Student: What are we starting from, and how does the binder sit?

Tutor: The target is a PRC-barrel-like protein from Propionibacterium: MSEHGDHGGRDEGTAPGKALAGARVMDESGVLIGRALGFWQDEDTGVLTFVGVRDGVLGSRRHLIPLAAAEIGYERIDVPYSRSQVMASPAFEAGRAVLDEDEAAVCVHYGLTSPTPWLE

The starting design is a 66-residue minibinder: MSKVEKVIKKFKKRTKSPRVKKAADELLKKIEELEKEGIFEGAVVLANFKFLYVYINGKLFPIPIR

A model of the two together, with the target as the first chain:
Amino acid sequence: MSEHGDHGGRDEGTAPGKALAGARVMDESGVLIGRALGFWQDEDTGVLTFVGVRDGVLGSRRHLIPLAAAEIGYERIDVPYSRSQVMASPAFEAGRAVLDEDEAAVCVHYGLTSPTPWLE
Amino acid sequence: MSKVEKVIKKFKKRTKSPRVKKAADELLKKIEELEKEGIFEGAVVLANFKFLYVYINGKLFPIPIR
Repeated sequence: MSEHGDHGGRDEGTAPGKALAGARVMDESGVLIGRALGFWQDEDTGVLTFVGVRDGVLGSRRHLIPLAAAEIGYERIDVPYSRSQVMASPAFEAGRAVLDEDEAAVCVHYGLTSPTPWLE
Repeated sequence: MSKVEKVIKKFKKRTKSPRVKKAADELLKKIEELEKEGIFEGAVVLANFKFLYVYINGKLFPIPIR
């Protein structure tokens, strides 16, 4: 049964999600981009493929940052992108399902052919 | 079977590395044991070009992709 709308943060309600909830997302120069506000799961594989960060101080929208090239640490995620590159990427309303076209747009922004290029 | 177990099995099927296949089997067994003991709280997976990161009950178990 598919769920639409309010997932309440994709990692909420599971213990493994708490391990990464609120992780510091750091840009390529070690500058804080924002706190992890949710993780996007690929429907086919179940793999977490993006982390969300807030669009600005008061924004209700999230930028999706690919995890494929990220370095995963303890409560910290380092991405090989600048903060300005992230803030220029497409932003999406929290809790809204991301369509294939939206995902593709994010992948194009970051030069990825898919969210899981390591599976190729 | 959970989504995480399905992902680990798919990865095990795709890898050509015996070492990685063995690591995948060990994690599947660990999840099964936790479920049998009634203490499994959940698992999530993420990956990059170097590792499959499997979180089981909030603890990280990385598996090298190669």

Every structure and outcome here comes from computation, and no affinity is measured. The binder's first strand lies along the target, with V45 making a backbone hydrogen bond to target L48, and L46 resting against target L48, L67 and I72. In the following loop, F49 bonds to the backbone of target A68. The first helix and second strand add contacts on either side. This design is our initial reference.

Student: What happens with G42A and F49L in the binder?

Tutor: Computed binding goes down, and no reliable pose emerges. G42 has no steady target contact, but the F49 ring lies against target A68, A69, P117 and W118. Leucine may cover that patch less well, though restricting the flexible glycine could also matter.

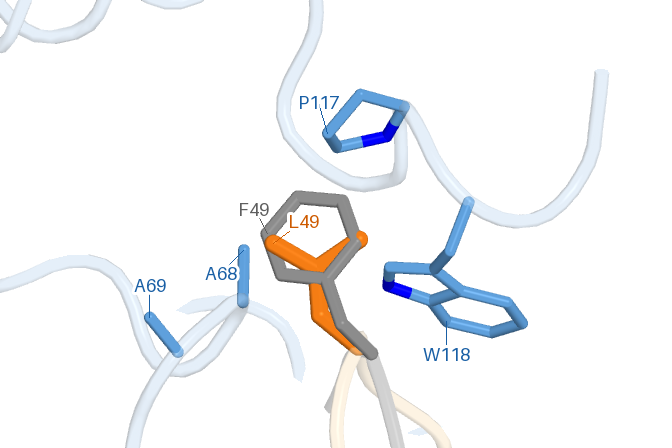
F49L beside target A68, A69, P117 and W118, with the old side chain gray, the new one orange and the target's residues blue. Each close-up shows one of several predicted models, with close polar atoms joined by dashes; the text goes by what most predictions agree on, which may be fewer bonds.

Student: And F49K alone?

Tutor: Predicted affinity is lower, with the binder's placement uncertain. This isolates position 49, and suggests that a flexible, charged lysine is a poor substitute for a ring on that nonpolar patch.

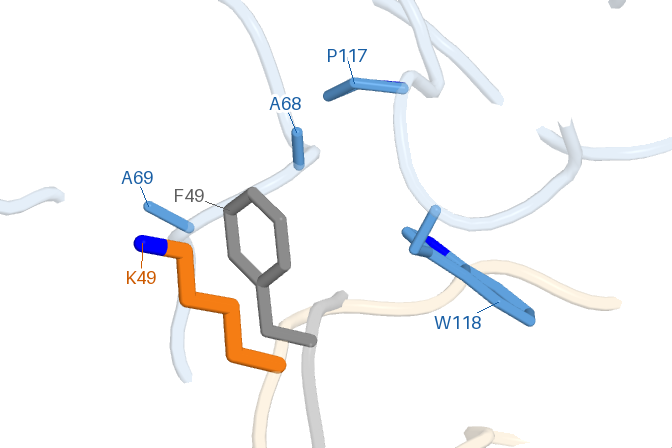
F49K with target A68, A69, P117 and W118.

Student: How about V45M with A47S?

Tutor: That design comes out behind in the prediction and has no dependable pose. In the reference, binder V45 touches target V47, and binder A47 touches target W118. Methionine gives up the branching that suits a strand, while serine brings a hydroxyl to a greasy contact. Either could be responsible.

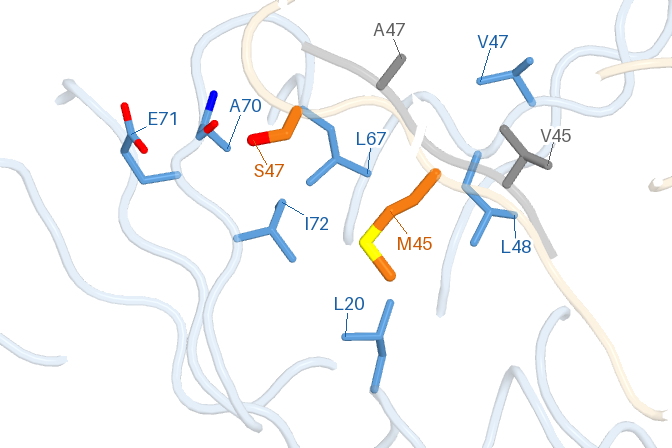
V45M and A47S, laid onto the earlier design's pose, with target residues including V47, L48 and L67.

Student: What do F49D and K50D do?

Tutor: They are predicted to be deleterious, leaving the pose unresolved. Besides removing the ring, they replace the lysine that forms a salt bridge with target E71. An aspartate there might repel that glutamate.

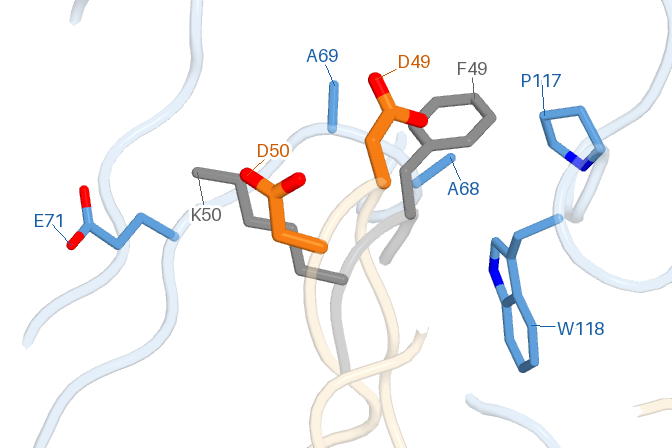
F49D and K50D with target A68, A69, E71, P117 and W118.

Student: What about V4A and V7F in the first helix?

Tutor: Computed binding goes up, making this the reference. Position 4 has no steady target contact before or after. V7 touches target G46 and V47, whereas F7 reaches T45, V47, W118 and L119. That wider coverage plausibly outweighs binder F49 losing target A69 and binder Y55 losing target A19, although V7F is not tested alone.

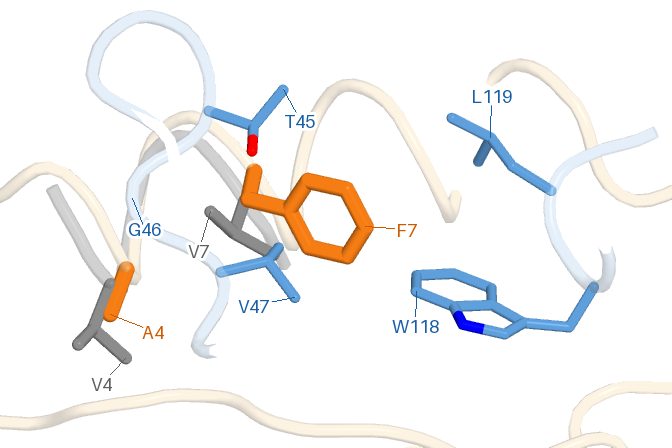
V7F and V4A with target T45, G46, V47, W118 and L119.

Student: And L60I, in the third strand?

Tutor: It is predicted to be beneficial, so it carries forward. Neither side chain holds a steady contact with the target. Elsewhere, binder V44 gains target L48 and binder L46 gains target L67. Isoleucine favors strands and may adjust the fold, but any such effect is indirect.

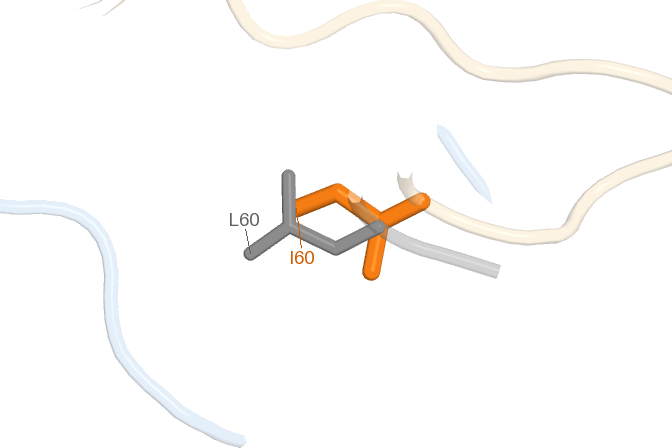
L60I, with no target residue close enough to be drawn.

Student: How does L46K with L52F fare?

Tutor: Predicted affinity is far lower, and the binder has no convincing placement. Lysine puts a charge where L46 meets target L48, L67 and I72, all hydrophobic. Phenylalanine adds bulk where L52 meets target W118. Burying a charge seems costly, but the edits cannot be separated.

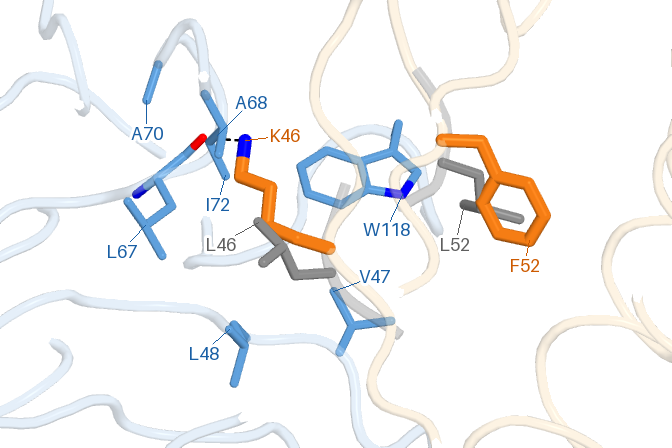
L46K and L52F with target residues including L48, L67, I72 and W118.

Student: What about F7L and I65H?

Tutor: Computed binding goes down sharply, with no trustworthy pose. Both F7 and I65 lean on target W118 in the reference. Shrinking one and making the other more polar may weaken the cover around that tryptophan.

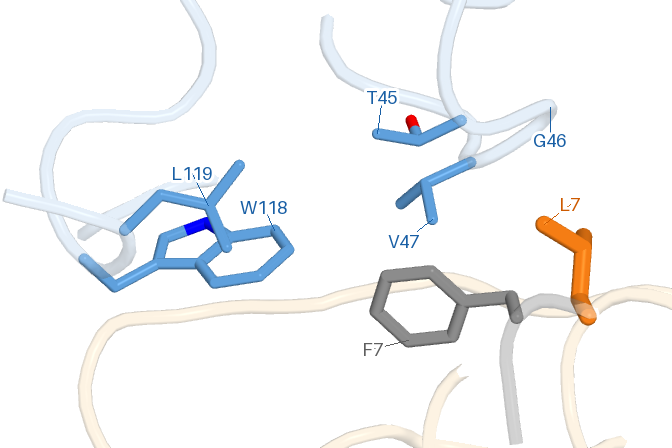
F7L with target T45, G46, V47, W118 and L119.

Student: And N48L with Y55M?

Tutor: This design comes out far behind in the prediction, and its pose is unclear. Binder N48 touches target A68 and hydrogen bonds to the backbone of target A70, a bond leucine's side chain cannot make. Methionine also removes the ring lying against target P16 and G17.

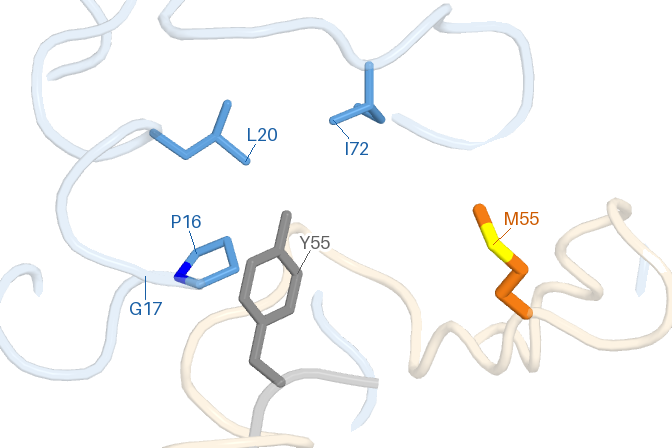
Y55M, laid onto the earlier design's pose, with target P16, G17, L20 and I72.

Student: What follows from K3A and G58R?

Tutor: They are expected to reduce affinity greatly, and no firm pose remains. In the reference, K3 rests on target G46, while G58 only grazes target G17. These modest contacts do not explain the drop, though the binder's loop may need glycine's flexibility.

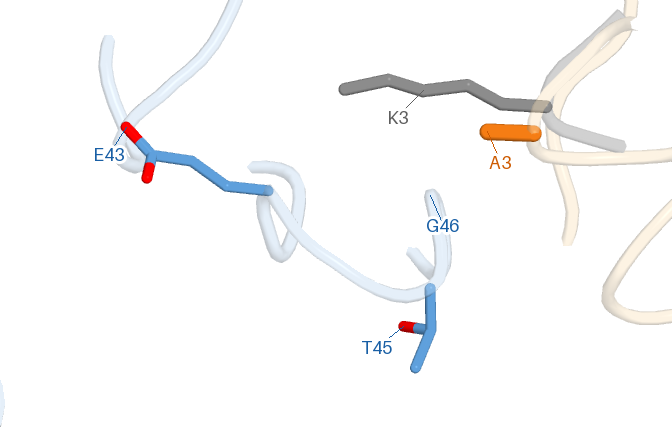
K3A with target E43, T45 and G46.

Student: How about L46F with Y55M?

Tutor: Predicted affinity is lower. F46 keeps target L48 and I72 but loses L67. M55 shifts from target P16 and G17 to A19 and L20, and binder K3 picks up target T45. Either new side chain may fit less well. Since methionine permits a pose here, N48L looks more suspect in the earlier pairing.

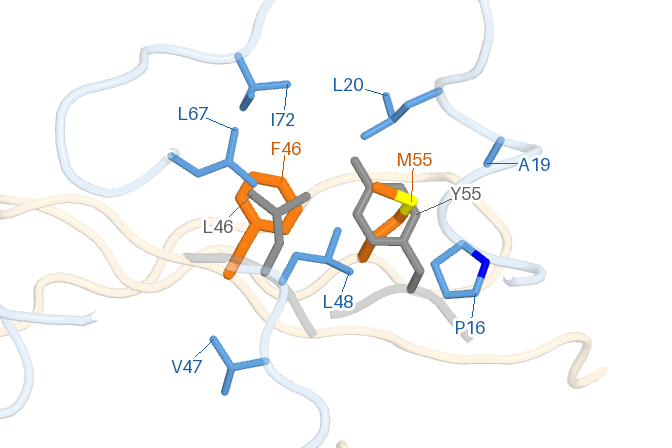
L46F and Y55M with target residues including P16, A19, L20, L48, L67 and I72.

Student: And N48T with Y55F?

Tutor: Together they are expected to enhance affinity, and this becomes the reference. T48 keeps target A68 without the hydrogen bond to A70, so that bond appears dispensable. F55 trades target G17 for L20 and retains P16, a nonpolar setting that may suit a ring without a hydroxyl. Target W118 gains packing from binder F11 and a backbone hydrogen bond from R14, but loses F49. Binder K3 also gains target T45, while R14 stops packing against target L119. Neither edit can take sole credit.

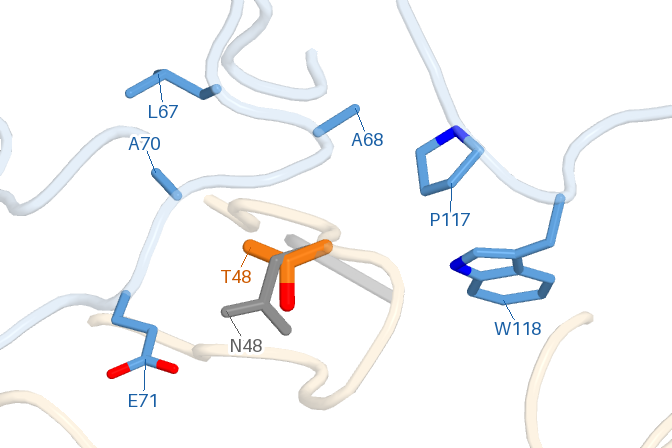
N48T with target residues including A68, A70 and E71.

Student: What do F7I and T48L give?

Tutor: Computed binding goes down steeply, without a credible pose. Isoleucine probably cannot span target T45, V47, W118 and L119 as F7 does. Leucine at binder position 48 again accompanies a large loss, hinting that the loop beside target A68 prefers something smaller and polar.

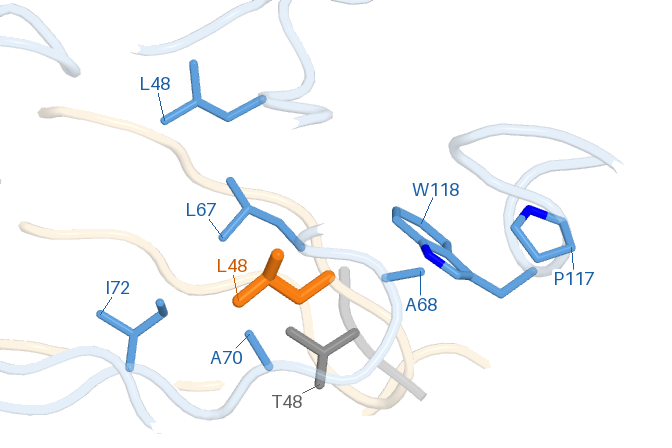
T48L with target residues including L67, A68 and A70.

Student: What about V45W and F55W?

Tutor: They are predicted to be strongly deleterious, and the docking is uncertain. Tryptophan may crowd the backbone pairing where V45 meets target V47 and L48, or overfill the space F55 occupies by target P16 and L20.

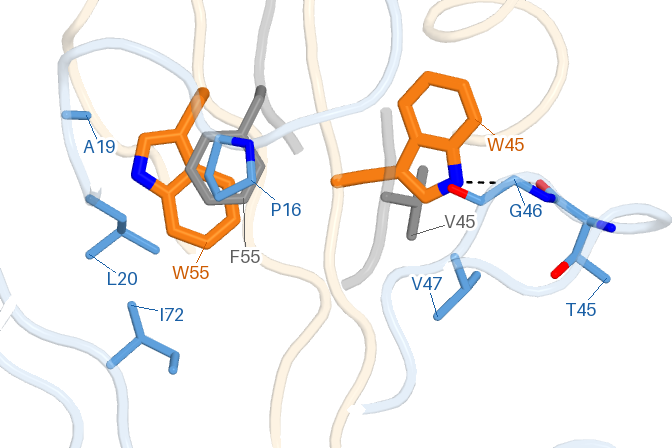
V45W and F55W with target residues including P16, L20 and V47.

Student: And M1E with F51M?

Tutor: That design comes out ahead in the prediction and becomes the reference. Position 1 stays without steady target contact. F51 has none either, and M51 only brushes target W118, so the contacts leave the gain largely unexplained.

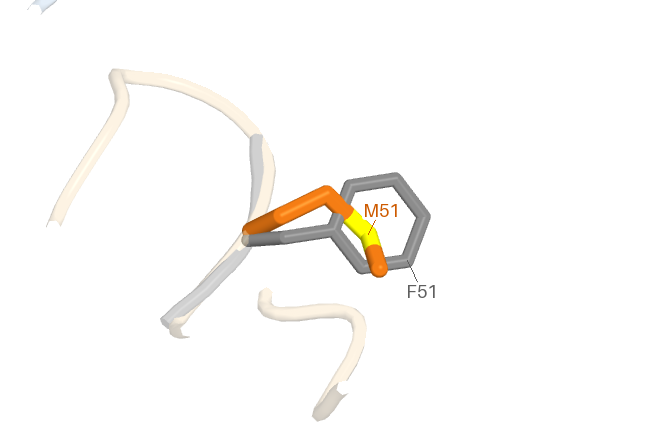
F51M, with no target residue near enough to be drawn.

Student: How about K10I and L52E?

Tutor: Predicted affinity is much lower. Position 10 makes no steady target contact either way. E52 loses leucine's contact with target W118, and binder F11 and I65 lose it too, while K3 gains target G46. The new charge may disrupt that hydrophobic cluster, though K10I could contribute.

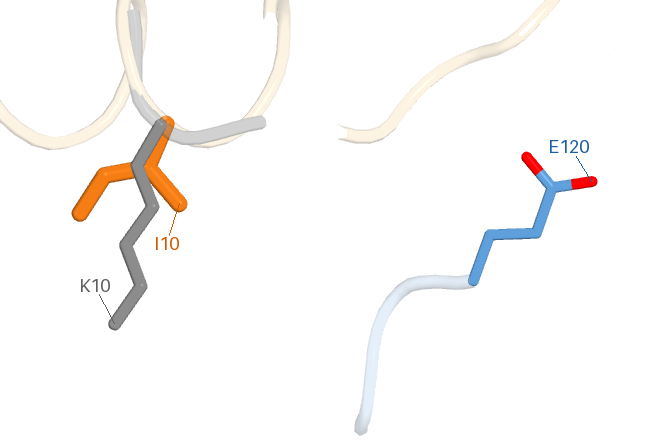
K10I with target E120.

Student: Which design is best overall?

Tutor: The one carrying M1E, V4A, V7F, N48T, F51M, Y55F and L60I. It comes out far ahead of the start in the prediction, with a confidently modelled interface: ESKAEKFIKKFKKRTKSPRVKKAADELLKKIEELEKEGIFEGAVVLATFKMLYVFINGKIFPIPIR

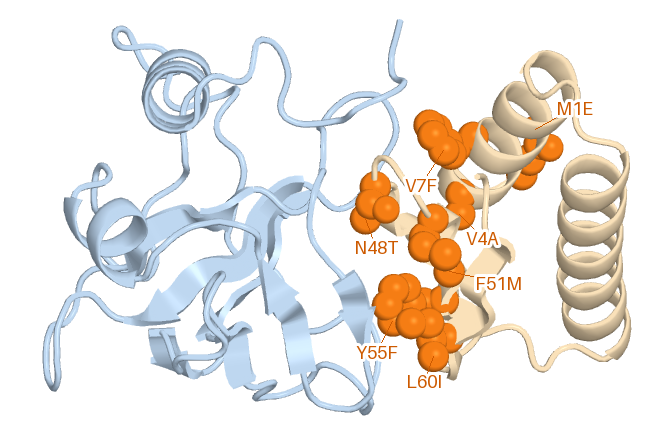
The final complex, with the target pale blue, the binder pale orange and side chains differing from the start as orange spheres.

Student: So what does this target want from a binder?

Tutor: The predictions favor a hydrophobic interface anchored by backbone bonds from binder V45 to target L48 and from binder F49 to target A68. They favor leucine at binder position 46 against target L48, L67 and I72, and nonpolar cover for target W118 from binder F7, F11, A47, L52 and I65. Phenylalanine suits binder positions 7, 49 and 55, with compact valine at 45 and small, polar threonine at 48. At the edges, binder K3, R14 and Y53 hydrogen bond to the target's backbone.

The predictions disfavor charge at binder positions 46, 49 and 52, leucine at 48, and tryptophan at 45 together with 55. Only the warning about 49 rests on an isolated edit, so the others are more tentative.